# Nanobody substitutions against a DUF3316 domain-containing protein

The target is a DUF3316 domain-containing protein from an uncultured Psychromonas species.

Target sequence: MRMTTIKTALIASTMAILSTQAFASNTTTHQATRVVPTADMTSKAAAYDLAFDKLAILKTASPTELNNDLGRVAVNYPNSVELNDGAYITVAEKMNANGNTVYTGLVNVSVTFDMAD

Starting nanobody, numbered sequentially like the target: EVQLVESGGGLVQPGGSLRLSCAASGRTFSRYAVGWYRQAPGKGRELVAGIRSDGRTLGYADSVKGRFTISRDNAKNTLYLQMNSLRPEDTAVYYCAFLDLFGSSSSGDDADYWGQGTLVTVSS

Predicted structure:
């Protein structure tokens, strides 16, 4: 092999190595939804307030904190977890065994994360 | 790792006052809502009062409104419950707990997340 051919083969091998390296690190992007409950409150307003605070924590969480908080949605790439736009809060009203009305805040979120191919 | 340790309970006569404290370890106390629960003998745990991370109250159980005041000091990682005009029905073990911690089971039932508590006895 001539020196010029070796340089061309090395450049192609470098580009193939970069392409192979990029192909070998391929991931697919997935989404998941989670419903995160609050403690039961004695009023709907308190349930909304607590759910709002819980959502605020998720919005400021690091990717790995977010993954842990949402039940480890991403196993392979926990630092890939991102909170999507469009989170919302609902409140479930229920009667407990003592006949008392209680309210559970429900934080509805979705996340985007990577998985290995 | 986060821990909450209750103190300040004791024996007091009806109409008396007590102040409970809850010392938190760990730097994340200021990020979470916290509350006081109590468990009377033979009864389930009930939420007494809650307070948001920013110090605004989440409300009080009807049985304690106007008599109890929840407060927090985020610089000291401490939660307080001022209990005034105490009644015999306030007799219970009092616990503090995070209200919005992730990965926990439902509040009130998971013994792995409850400390010893602090006993308040209101009796003549």
């Amino acid at each position: 092999m001539r020196m010029t051919t070796i340089k061309t083969a090395l450049i192609a091998s470098t580009m193939a190595i970069l392409s192979t390296q990029a192909f070998a690190s391929n991931t697919t992007t997935h989404q998941a939804t989670r419903v995160v409950p609050t403690a039961d409150m004695t009023s709907k307003a308190a349930a909304y307030d607590l759910a709002f605070d819980k959502l605020a924590i998720l919005k400021t969480a690091s990717p790995t904190e977010l993954n842990n908080d949402l039940g480890r949605v991403a196993v392979n790439y926990p630092n890939s977890v991102e909170l999507n736009d469009g989170a919302y809060i609902t409140v479930a009203e229920k009667m407990n065994a003592n006949g008392n009305t209680v309210y559970t805040g429900l934080v509805n979120v979705s996340v985007t994360f990577d998985m290995a191919d | 790792e986060v821990q909450l340790v209750e103190s300040g309970g004791g024996l007091v006569q009806p109409g008396g006052s007590l102040r409970l404290s809850c010392a938190a370890s760990g730097r994340t106390f200021s990020r979470y809502a916290v509350g006081w629960y109590r468990q009377a003998p033979g009864k389930g745990r009930e939420l007494v009062a809650g307070i948001r991370s920013d110090g605004r109250t989440l409300g009080y159980a009807d049985s304690v409104k106007g008599r109890f005041t929840i407060s927090r000091d985020n610089a000291k990682n401490t939660l307080y419950l001022q209990m005034n005009s105490l009644r015999p029905e306030d007799t219970a073990v009092y616990y503090c707990a995070f209200l919005d911690l992730f990965g926990s089971s439902s509040s009130g039932d998971d013994a792995d997340y409850w400390g010893q508590g602090t006993l308040v006895t209101v009796s003549s």

Nothing here is measured experimentally: all structures and binding effects are computational predictions.

## 1. L99F

The L99F mutant is predicted to bind more weakly than its parent, the starting nanobody. In the binder's CDR3 loop, L99 rests against target L50, and phenylalanine also reaches target A39 and M41. However, the binder shifts, its L101 loses a backbone hydrogen bond to target K54, and its D100 comes close to the like-charged target D53. The ring probably finds room at its neighbors' expense.

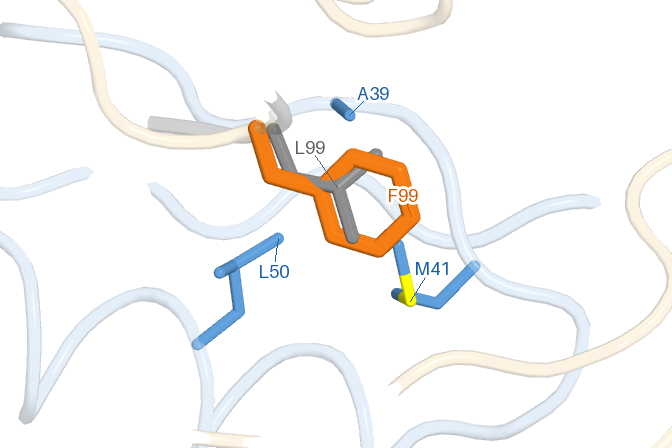
L99F beside target A39, M41 and L50, with the old side chain gray, the new one orange and target residues blue. Throughout, dashed lines are the polar contacts of just the one model drawn; the text follows the consensus of the predictions, so the two can differ.

## 2. D110S

D110S is likely, by prediction, to benefit binding. Neither aspartate nor serine at this CDR3 position holds a steady contact with the target, so contacts do not explain the gain. Shedding a negative charge may help near a surface bearing target D49, D53 and D69. This mutant becomes the parent.

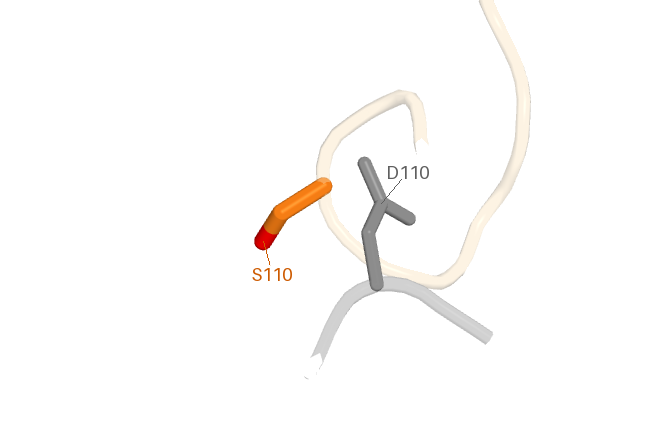
D110S, with no target residue near enough to draw.

## 3. L99V

Taken on its own, L99V appears to disfavor binding in the model. The parent's leucine lies against target A39 and L50, which the shorter valine only grazes. The binder moves and finds a salt bridge from its R31 to target D69, but its Y32 leaves target I57 and its L58 leaves target A46. With both larger and smaller side chains faring worse, leucine seems well sized for this spot.

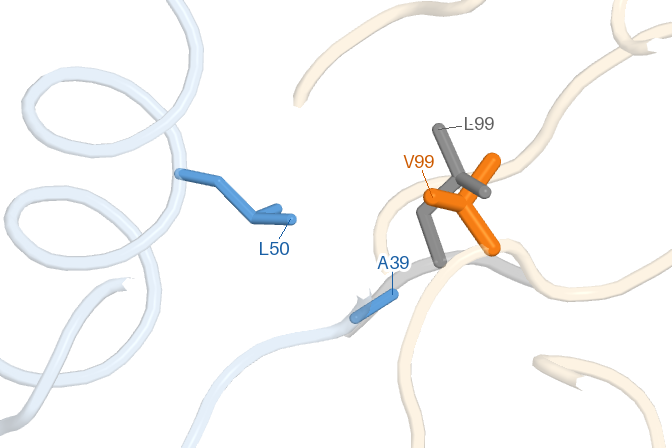
L99V with target A39 and L50.

## 4. V34M + D100P + D109G

Predicted binding after V34M + D100P + D109G is reduced. Binder positions 34, in CDR1, and 109, in CDR3, have no steady target contact before or after. D100 lies against target L50 and K54, whereas proline makes only a backbone hydrogen bond to K54. As the binder repositions, its F102 also loses packing against target K54 and I57. Proline is a plausible cause, though this mutant cannot separate the substitutions.

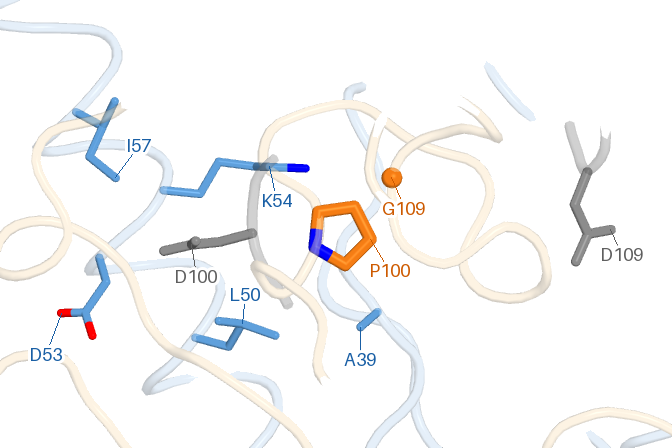
D100P and D109G with target A39, L50, D53, K54 and I57.

## 5. D100P

As for D100P alone, the binder is predicted to bind far worse. Aspartate's contacts with target L50 and K54 give way to a complex that cannot be modelled reliably. Proline restricts the backbone and lacks an amide hydrogen, which may prevent CDR3 from fitting the target helix. Why the previous mutant suffers less is unclear.

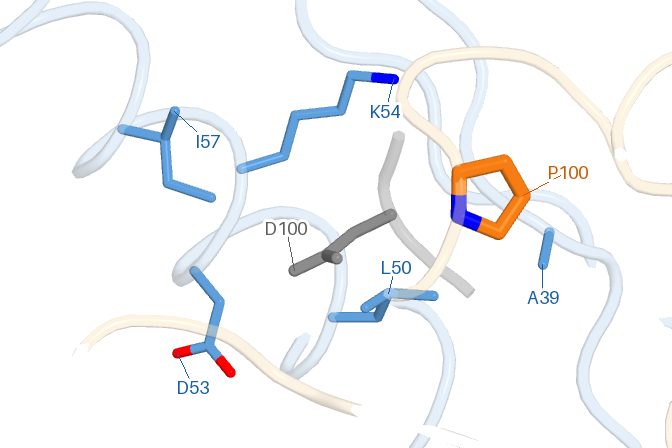
D100P with target A39, L50, D53, K54 and I57.

## 6. V34M

The V34M mutant is predicted to bind about as strongly as the parent. Neither side chain engages the target steadily. Elsewhere, binder L99 gains a backbone-to-backbone hydrogen bond with target A39, while binder R52 loses its salt bridge to target D49. These effects may offset each other, and the D110S parent stays.

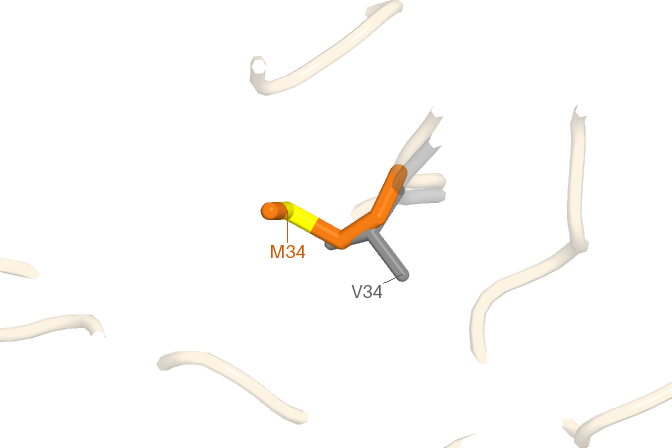
V34M, with no target residue within drawing range.

## 7. A33V + R52N + L99Y

A33V + R52N + L99Y is expected to be severely detrimental to binding. No dependable binding mode emerges. In the parent, A33 of CDR1 brushes target L50, R52 of CDR2 forms salt bridges with target D49 and D53, and L99 meets target A39 and L50. Neutral asparagine cannot replace that charge pairing, and tyrosine adds a ring where phenylalanine fared poorly. Either could contribute, as could the valine.

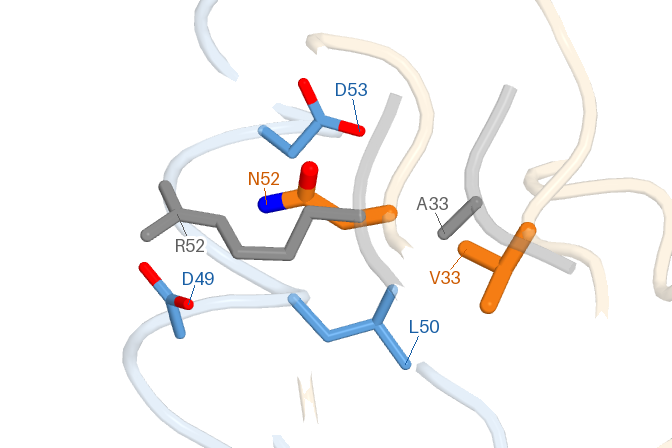
R52N and A33V with target D49, L50 and D53.

## 8. L99D + D100E + F102Q

Taken together, L99D + D100E + F102Q appears to disfavor binding strongly in the predictions. The mutant has no reliable placement on the target. The parent's L99 and D100 both touch target L50, while its F102 lies among target V36, K54, I57, L58 and D69. The substitutions remove much of CDR3's hydrophobic surface and add negative charge near an acidic helix, a plausible collective cause.

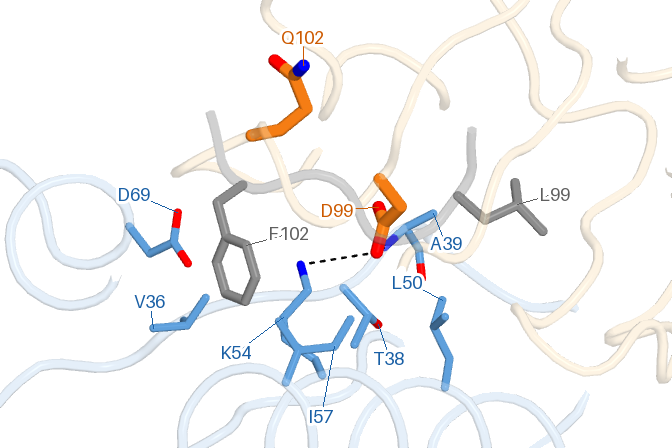
F102Q and L99D with target V36, T38, A39, L50, K54, I57 and D69.

## 9. R52K

Computed binding after R52K is essentially unchanged. Like arginine, lysine lies against target D49 and forms salt bridges with D49 and D53. This suggests that the acidic pair needs a long, positively charged partner more than it needs arginine's particular shape. The parent keeps R52.

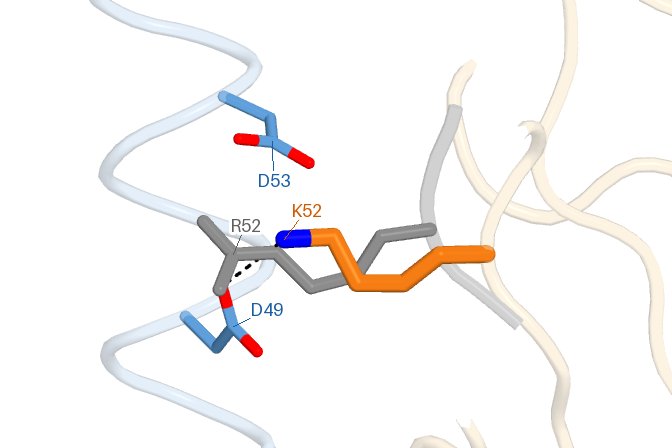
R52K with target D49 and D53.

## 10. A33L + L101V + F102Y

As for A33L + L101V + F102Y, the binder is predicted to bind about as well as before. It does so in a different orientation. Binder L33 meets target T38 and L50, where alanine only skimmed L50. V101 lacks L101's backbone hydrogen bond to target K54 and lightly touches target V36, P37 and D69. Y102 leaves phenylalanine's site for target R34 and L70, with a backbone hydrogen bond to D69. One set of contacts apparently replaces another without net gain, and the parent stays.

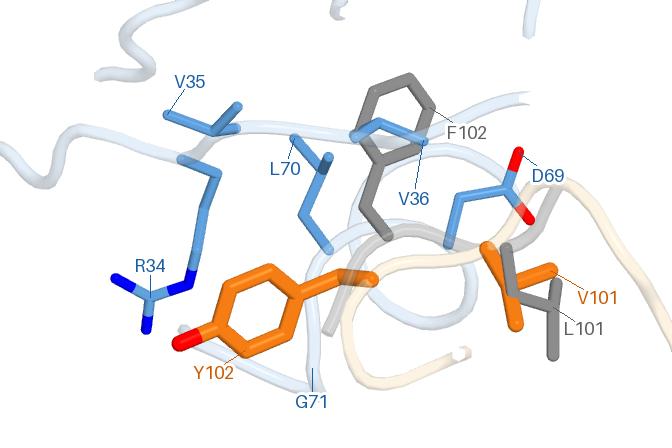
F102Y and L101V with target R34, V35, V36, D69, L70 and G71, the old binder overlaid on the new pose.

## 11. L58E + D100P + L101I

The L58E + D100P + L101I mutant is predicted to bind far more weakly than the parent. Its position on the target is too uncertain to assign contacts. The parent's L58, in CDR2, covers target M41 and A46, a nonpolar patch that should suit glutamate poorly. Its D100 and L101 both engage target K54. Since D100P alone is very damaging, the effects of the other substitutions remain unknown.

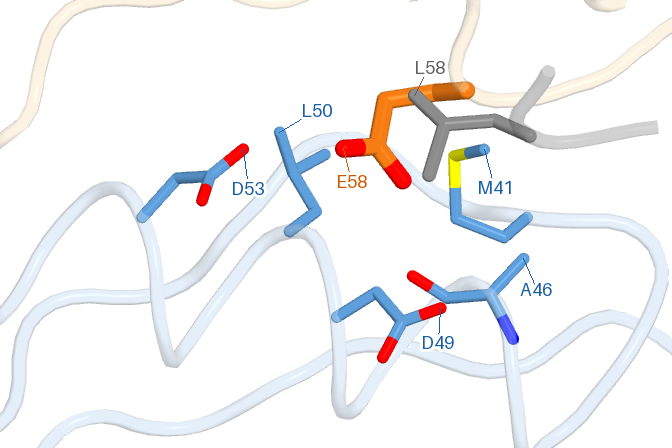
L58E with target M41, A46, D49, L50 and D53.

## 12. V34M + D100L + S110P

V34M + D100L + S110P is likely to benefit binding, according to the model. Binder L100 retains aspartate's packing against target L50 and K54 and adds a backbone hydrogen bond to K54. Leucine should suit L50 and the aliphatic stem of the lysine, without bringing negative charge near target D53. Binder positions 34 and 110 still lack steady contacts.

Elsewhere, binder L101 settles against target T38 and A39, while F102 loses target V36. The bond from binder L99 to the A39 backbone, seen with V34M alone, returns. D100L is an attractive explanation but is not isolated. All three substitutions pass into the new parent.

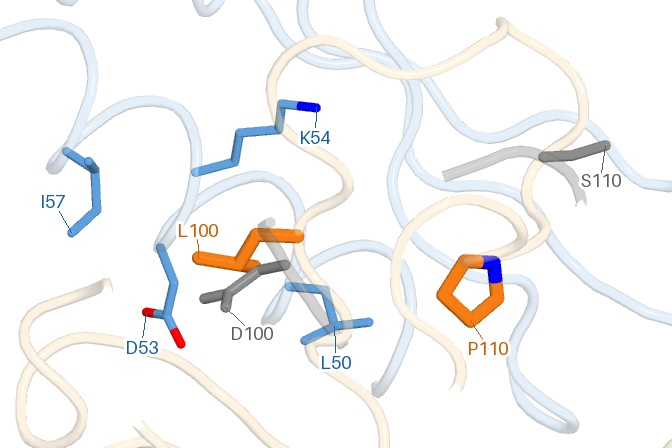
D100L and S110P with target L50, D53, K54 and I57.

## 13. L100P

Taken on its own, L100P appears to disfavor modelled binding strongly. Proline keeps the backbone hydrogen bond to target K54 but gives up leucine's packing against L50 and K54. The binder slips, and its L99 and L101 both lose hold of target A39. Proline thus fares badly in place of either aspartate or leucine, consistent with a distorted loop.

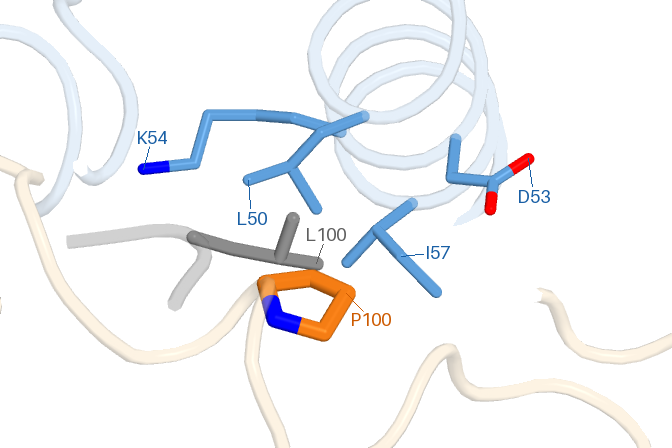
L100P with target L50, D53, K54 and I57.

## 14. L101F + G103K + S105Y

Predicted binding after L101F + G103K + S105Y is sharply reduced. Binder F101 retains the backbone hydrogen bond to target K54 but loses leucine's contacts with target P37, T38 and A39. K103 only grazes target D69, whose backbone was hydrogen-bonded to the glycine's, and position 105 stays without steady contact. The binder shifts, separating its R52 from target D49 and its L58 from target A46. The added bulk may collectively keep CDR3 from seating.

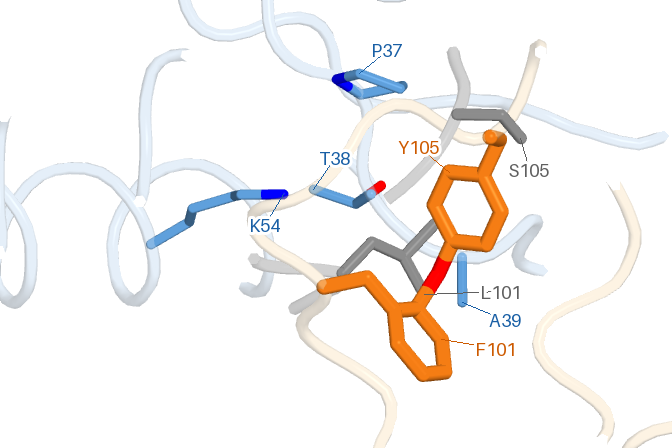
L101F and S105Y with target P37, T38, A39 and K54.

## 15. L101G + F102D + S106G

As for L101G + F102D + S106G, the binder is predicted to bind better. Binder G101 gives up leucine's packing on the target's P37–A39 stretch but keeps the backbone hydrogen bond to K54. D102 only brushes target K54 and D69, abandoning phenylalanine's contacts with target I57 and L58. Position 106 trades a light touch on target P37 for equally light ones on N68, G71 and R72.

In the adjusted complex, binder L100 reaches target T38, and the backbones of binder G103 and S107 hydrogen-bond to target D69 and N68, respectively. Smaller, more flexible residues may let the main chain settle closer, although none can be credited individually. All three are kept.

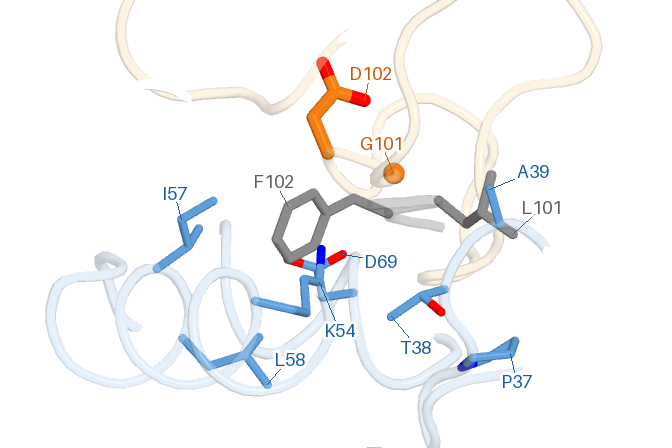
L101G and F102D with target P37, T38, A39, K54, I57, L58 and D69.

## The resulting design

Mutant 15 is the best overall, with a confidently modelled interface and far better predicted binding than the start. It carries V34M + D100L + L101G + F102D + S106G + D110P.

Final sequence: EVQLVESGGGLVQPGGSLRLSCAASGRTFSRYAMGWYRQAPGKGRELVAGIRSDGRTLGYADSVKGRFTISRDNAKNTLYLQMNSLRPEDTAVYYCAFLLGDGSSGSGDPADYWGQGTLVTVSS

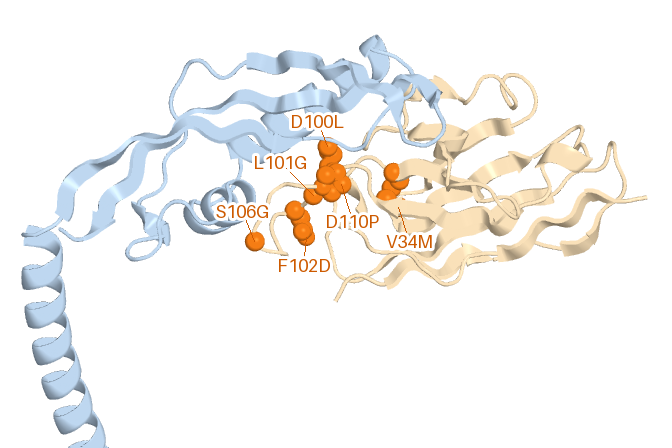
The whole final complex, with the target pale blue, the binder pale orange and side chains that differ from the start as orange spheres.

## What the target wants from a binder

The predictions favor hydrophobic cover around target L50 and a positive charge facing target D49 and D53. Leucines at binder positions 99 and 100 supply the first, and either arginine or lysine at 52 supplies the second. The binder's Y32, L58 and framework L47 extend the nonpolar contact to target I57, A46 and M41, though none is varied alone.

Further along CDR3, the favored design relies largely on its main chain, with G101 bonding to target K54, G103 and G108 to D69, and S107 to N68. Binder D109 and P110 end up against target P37, with P110 also meeting T38 and A39. A large hydrophobic residue at 102 is dispensable when accompanied by glycines at 101 and 106.

The clearest things to avoid are proline at binder position 100 and phenylalanine or valine at 99. The predictions also disfavor aspartate at 110 relative to serine and, on the evidence of combined substitutions only, added bulk across 101, 103 and 105 or a more polar, acidic set at 99, 100 and 102.